# Mutations at a nanobody interface with a HAD family hydrolase

The target is a HAD family hydrolase from the Terrabacteria group.

Target sequence: MDKFQSLPDNLPKVERMRPEIEAIFIDLGNTMRVLVKDEAHQSQARKKIAELVGSQESPEELCQRIDEGYKTYRKWAFQTMIEAPESELWSRWLLPEYPAEQLAPIAAELTYQFRQSNGRRELQKDARQVVVELDRRGYRLGIISNVISSKEIPDWLEADGFSPYFKSVILSSLLGRRKPDPEVYWEAARRIGVVPEKCVYVGDNPARDVVGTRDAGFGMIILLMNAQALAKDPPKGETMPDLIIHGFSELLDVFPGR

Starting nanobody, numbered sequentially along the chain: QVQLQESGGGTVQPGGSLKLSCSAAPEISLDRSTRGWFRQAPGQEREFVAGIIPKFDLTYYADSVKGRFTISRDNAMNAVYLQMNSVKAEDTAVYYCAASELLTFTPEEEFFDYWGQGTQVTVSS

Co-folded model of the target and the binder:
Amino acid sequence: MDKFQSLPDNLPKVERMRPEIEAIFIDLGNTMRVLVKDEAHQSQARKKIAELVGSQESPEELCQRIDEGYKTYRKWAFQTMIEAPESELWSRWLLPEYPAEQLAPIAAELTYQFRQSNGRRELQKDARQVVVELDRRGYRLGIISNVISSKEIPDWLEADGFSPYFKSVILSSLLGRRKPDPEVYWEAARRIGVVPEKCVYVGDNPARDVVGTRDAGFGMIILLMNAQALAKDPPKGETMPDLIIHGFSELLDVFPGR
Amino acid sequence: QVQLQESGGGTVQPGGSLKLSCSAAPEISLDRSTRGWFRQAPGQEREFVAGIIPKFDLTYYADSVKGRFTISRDNAMNAVYLQMNSVKAEDTAVYYCAASELLTFTPEEEFFDYWGQGTQVTVSS
């Protein structure tokens, strides 16, 4: 992996021998997309959840109980590295007082609305241009994300015109496994047809995104962290990535092309 | 305390060239650090000029110097250089080299842990 040479001569130098990267996997949360508070959007989602289950409670009271169940679920999911099927998520943790046979057929829509109740997602600055350009440069692009909704990301990729660019999309809700389980990264590499040593992961979280990726044998690990995130959670020891970038467009400096 | 030492400053005519050098103590190795050049003109805040992540041969520049300045490294000397070409009056400043233990694209001086004493560059006609 550290077999590249450099021969400085009024940079950029004679072709540098970094690991031959063929595939770039990108995280969604705090990497390709950001969560934005939007009271109207969130309120409508809470109302939709209450309507879907036929609740007589206010949407806010119902969603407060759902939020409490989700905290318990997150602890379990973190411990096990399992992403439960949506029907089980709702019947076991989020609304256990409702009959499972009532929740199962609407679980995907409930999960989608629950995600909307937490905020609206927006594309990171420059992310579209970077994705399009990396694809044009010949890199195979993929997504690896922990996300409880089975429909949100596939629907979004299609609606926003990203489907042609991502050749491997690993979502915990569809795989049943979560980062940092190395199986997540191995499956991503397998589906994109590139050995792990020629894959890059771009994430945002030192503890979650570095160790699992390194355990999986990925060739390079990049964290997108601004100054505030670095001050709050500086990488160190085993959580040290290969490179830290502050803006999504810096990937174009790192990956100049085939 | 680990030291960085600049050299190569001086007076140069507009449109001319000058090469700055920054050596570092062995404890700050090129392959485990980000190196940068900053400058401070009289009455101004210190500003980023150029940076290099030597391990990956990645360089980055302030817009004001892009295309005119080149940052490079010398493994044998554990040093980085700033080649200043087509210099302008606006380039007159004290130039500081800096190093960080994080491998990062950063123009933010708070992420650089080690600083040199500075070397004066004066562009005068």

All structures are computed, and every binding outcome is inferred from them rather than measured.

## CDR2 and CDR3 along the target strand

Round 1 introduces I52V/T104D into the nanobody. Ile52 in CDR2 has no consistent target contact, while Thr104 in CDR3 rests against target Ile244 and hydrogen-bonds to its backbone and to His246. Predicted affinity is lower, so the starting design remains the incumbent, the design on which the next mutations are made. The variant cannot be placed reliably on the target. A carboxylate may be a poor substitute for the hydroxyl, which can donate a hydrogen bond, but the two mutations are not separated.

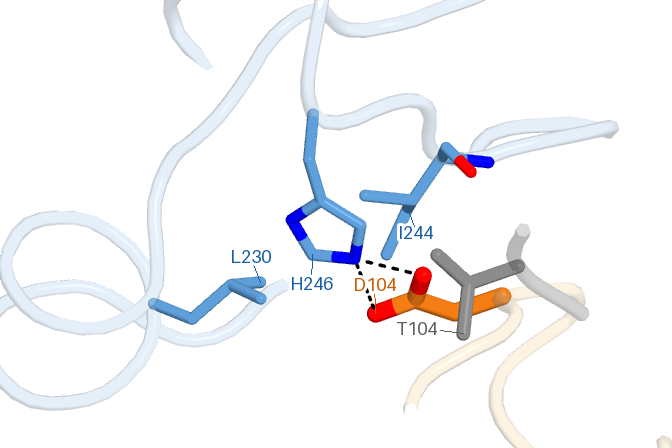
T104D beside target Leu230, Ile244 and His246, with the old side chain in gray, the new one in orange and target residues in blue. Here and below, any dashes link polar atoms that lie close in one sampled model; the text goes by what most predictions agree on, which may be fewer bonds.

Round 2 tests I53Y at a CDR2 residue that lies against target Leu243. The mutation is predicted to weaken binding and is dropped. No dependable binding mode emerges, possibly because the larger, more polar tyrosine fits badly where two aliphatic side chains meet.

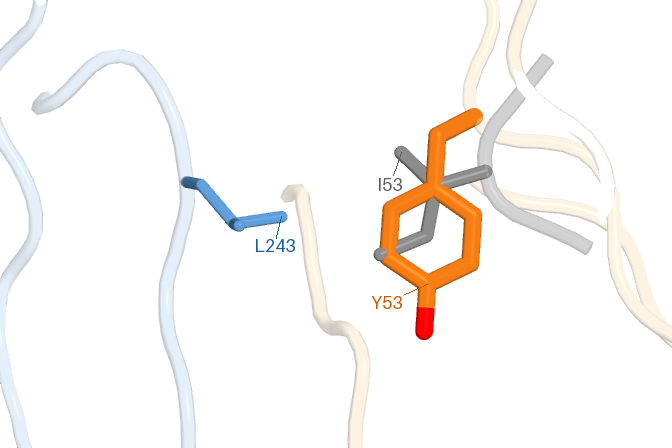
I53Y beside target Leu243.

Round 3 combines T104S/F111L in CDR3. Thr104 engages target Ile244 and His246, and Phe111 leans on Ala227 and Leu230 in a target helix. The predicted effect is positive, and this variant becomes the incumbent. In a shifted pose, Ser104 retains the Ile244 packing and the His246 hydrogen bond but loses the bond to the Ile244 backbone, while Leu111 keeps both helix contacts. Smaller side chains may let the loop settle more comfortably, although neither mutation can be credited alone.

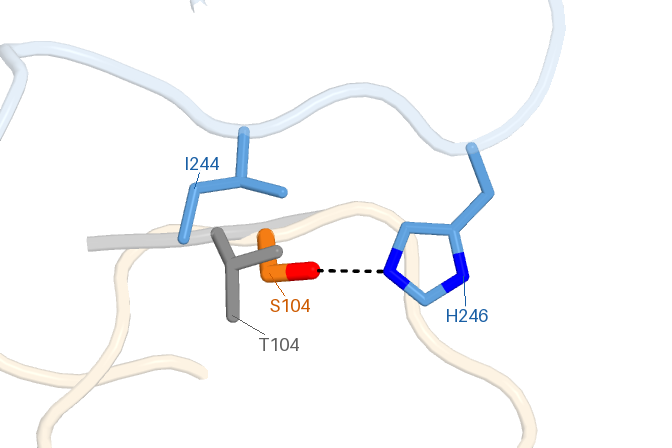
T104S with target Ile244 and His246.

Round 4 makes L30I/F56L. Leu30 in CDR1 has no lasting partner, whereas Phe56 in CDR2 contacts target Arg18, Met220, Asp242 and Leu243. Predicted affinity is lower, and the incumbent stands. Leu56 reaches only Met220 and Leu243, and as the nanobody moves, its Phe105 loses target Ile245. The broad aromatic ring probably covers this patch better than leucine, though L30I may also contribute.

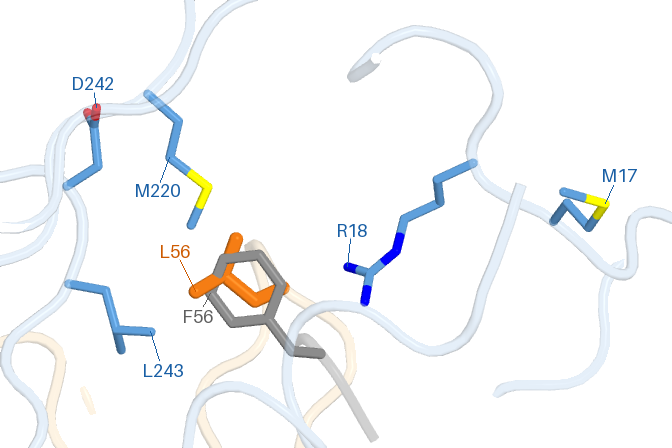
F56L among target Met17, Arg18, Met220, Asp242 and Leu243.

In round 5, S104K replaces the serine that touches target Ile244 and hydrogen-bonds to His246. The predicted effect is strongly negative, so serine stays. The variant has no well-defined position on the target. Together with the aspartate result, this suggests that the site suits a small hydroxyl-bearing residue better than a charge of either sign.

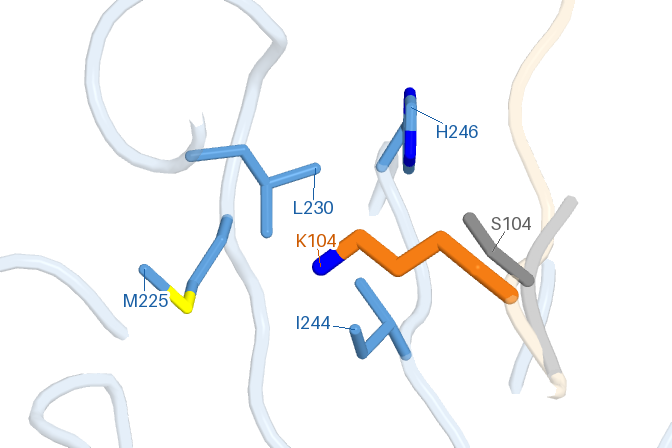
S104K laid onto the earlier design's pose, with target Met225, Leu230, Ile244 and His246.

## The margins of the interface

Round 6 tests S29R/P107G. Ser29 in CDR1 makes no persistent contact, and Pro107 in CDR3 only grazes target His246. Predicted affinity is essentially unchanged, and the pair is not carried forward. The pose moves, but neither new residue engages the target consistently, which may be why such different side chains matter so little.

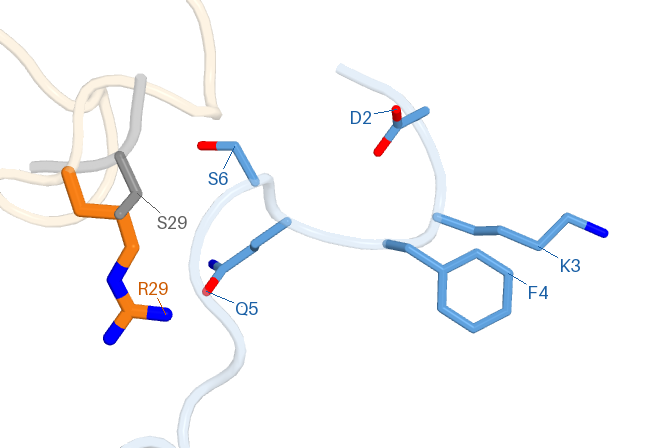
S29R with target Asp2, Lys3, Phe4, Gln5 and Ser6.

Round 7 makes S29Y/P54I, at CDR1 and CDR2 positions that both lack a steady target partner. The pair is predicted to weaken binding greatly and is discarded. No reliable complex results, and direct contacts do not explain the loss. Proline restricts the backbone, so Pro54 may shape the loop that presents Phe56, but its role is not isolated.

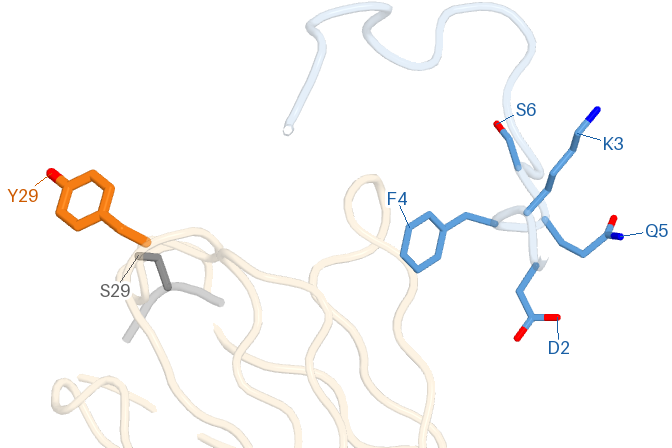
S29Y with target Asp2, Lys3, Phe4, Gln5 and Ser6.

## The hydrophobic patch and the adjoining acidic helix

Round 8 introduces F56D/S100M. Phe56 covers target Arg18, Met220, Asp242 and Leu243, while Ser100 in CDR3 has no regular contact. Predicted affinity is far lower, and both mutations are dropped. The binding geometry becomes uncertain. Aspartate would remove the ring from a partly nonpolar surface and bring a like charge toward target Asp242. This agrees with the leucine result at position 56, although each of those rounds includes a second mutation.

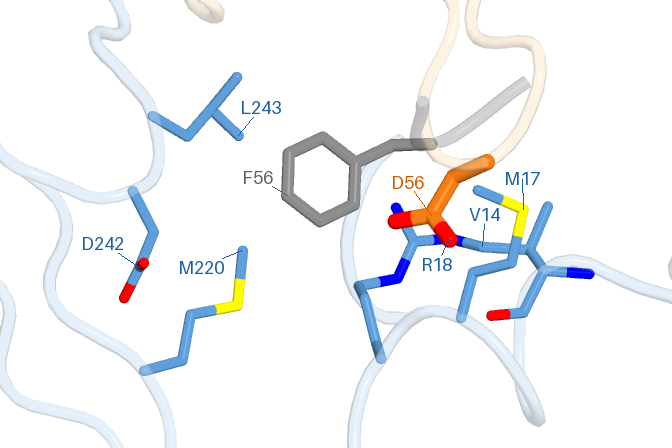
F56D laid onto the earlier design's pose, with target Val14, Met17, Arg18, Met220, Asp242 and Leu243.

In round 9, L58E changes a CDR2 leucine that rests on target Val254. The predicted effect is sharply negative, leaving the incumbent in place. The variant finds no convincing pose. Glutamate probably sacrifices hydrophobic packing, and it may also be repelled by nearby target Asp253.

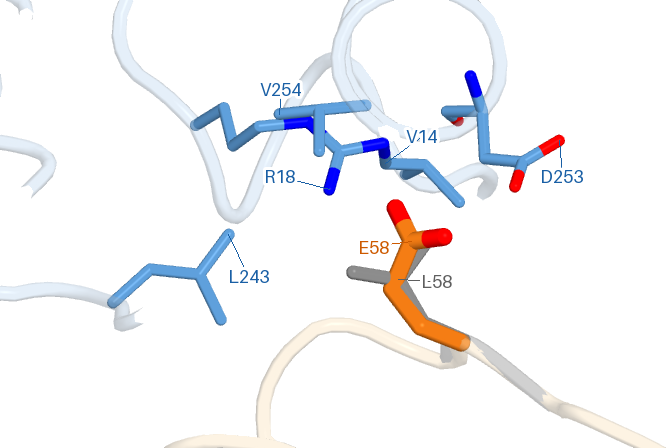
L58E laid onto the earlier design's pose, with target Val14, Arg18, Leu243, Asp253 and Val254.

Round 10 tests F105R in CDR3. Phe105 lies against target Ile245, Glu250 and Val254, and shares a backbone hydrogen bond with Ile244. The mutation is predicted to strengthen binding and joins T104S/F111L in the incumbent. Arg105 instead runs alongside target Glu250 and Asp253, forming salt bridges with both. The pose adjusts, and nanobody Leu58 trades target Val254 for Leu243. The two carboxylates lie about a helical turn apart, and pairing them with a long, positively charged side chain appears to outweigh the lost contacts.

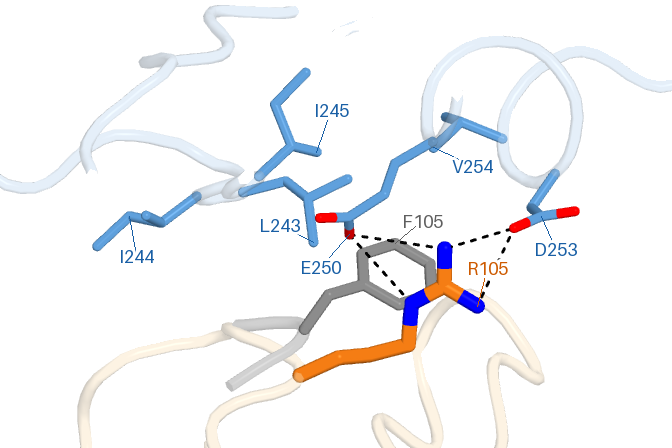
F105R with target Leu243, Ile244, Ile245, Glu250, Asp253 and Val254.

Round 11 makes L58A, at a leucine that now touches target Leu243 and Asp253. Predicted affinity is much lower, so leucine is retained. The variant's placement is unresolved. Because alanine adds no charge, repulsion cannot account for both results at this position, and the likelier common cause is loss of a sizeable nonpolar side chain.

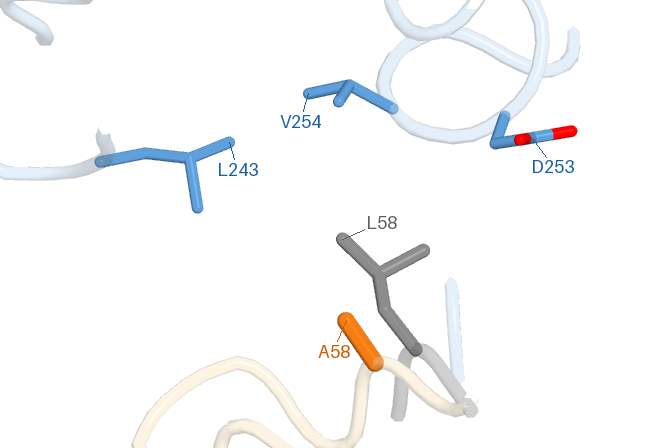
L58A beside target Leu243, Asp253 and Val254.

## The CDR3 backbone pairing and its flanks

Round 12 introduces L103Y. Leu103 contacts target Leu243, and its backbone hydrogen-bonds to that of Ile244. The mutation is predicted to weaken binding substantially and is not kept. In an altered pose, Tyr103 preserves both interactions and also touches target Asp242, which gains a salt bridge to nanobody Lys55. These contacts do not explain the outcome, though accommodating the bulkier ring may strain the fit.

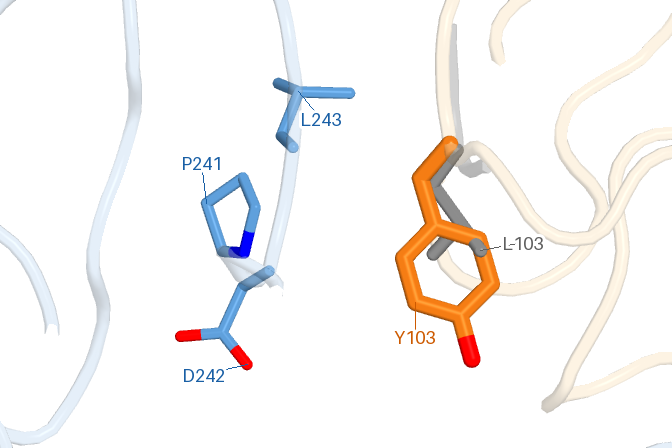
L103Y with target Pro241, Asp242 and Leu243, the old binder laid onto the new pose.

In round 13, S104P replaces the serine that still engages target Ile244 and His246. The predicted effect is large and negative, and the incumbent is unchanged. No trustworthy pose is obtained. Proline lacks both a hydroxyl and a backbone amide hydrogen, and it may distort the loop beside the Leu103 pairing. Every variant at position 104 is thus consistent with a preference for serine or threonine.

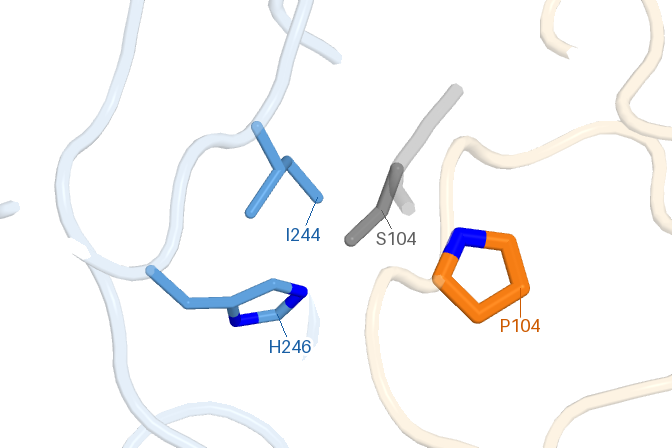
S104P laid onto the earlier design's pose, with target Ile244 and His246.

Round 14 tests E101R at a CDR3 glutamate that only brushes target Met240. Predicted affinity is higher, and the mutation is adopted. The pose shifts, but Arg101 has no stable target partner, so its contacts leave the gain unexplained. Reversing the charge may improve longer-range attraction to a surface bearing target Asp242, Glu250 and Asp253.

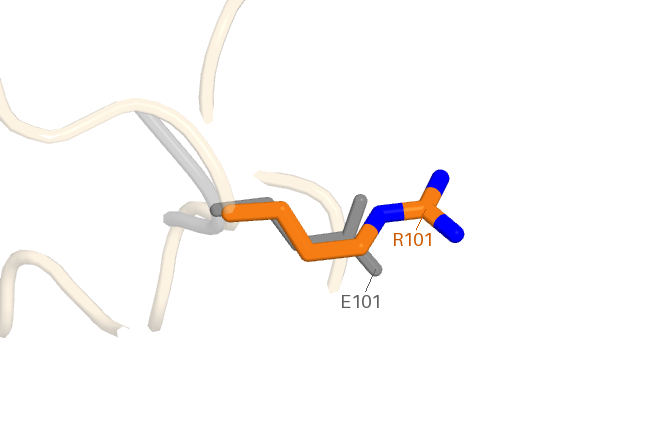
E101R, with no target residue close enough to be drawn.

## The interface as a whole

The best design carries E101R/T104S/F105R/F111L. Its predicted affinity is far higher than that of the starting nanobody, and its interface is modelled with confidence.

Final sequence: QVQLQESGGGTVQPGGSLKLSCSAAPEISLDRSTRGWFRQAPGQEREFVAGIIPKFDLTYYADSVKGRFTISRDNAMNAVYLQMNSVKAEDTAVYYCAASRLLSRTPEEELFDYWGQGTQVTVSS

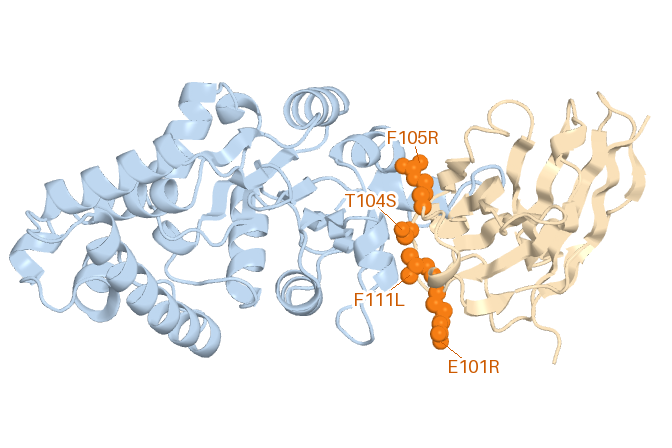
The final complex, with the target in pale blue, the nanobody in pale orange and side chains that differ from the start as orange spheres.

The predictions favor a binder that lays CDR3 along the target strand at Leu243 and Ile244. Nanobody position 103 supplies the backbone hydrogen bond and fares better as leucine than as tyrosine, while position 104 suits a small hydroxyl-bearing residue that can bond to target His246. At position 105, they favor arginine bridging target Glu250 and Asp253. Arginine is also preferred to glutamate at position 101, even without a steady contact.

Around this center, the favored packing is largely nonpolar: an aromatic ring at nanobody position 56 over target Arg18, Met220 and Leu243, and a leucine-sized side chain at position 58 against target Leu243 and Asp253. Nanobody Leu102 meets target Met240, Leu111 meets target Leu230, Ala231 and Pro234, and Glu108 also touches target Ala231, although none of these nanobody positions is tested alone.

The predictions argue against alanine or glutamate at position 58, tyrosine at 53 or 103, and lysine or proline at 104. Less directly, because the evidence comes from paired mutations, they discourage aspartate at 104 and replacing Pro54 or Phe56.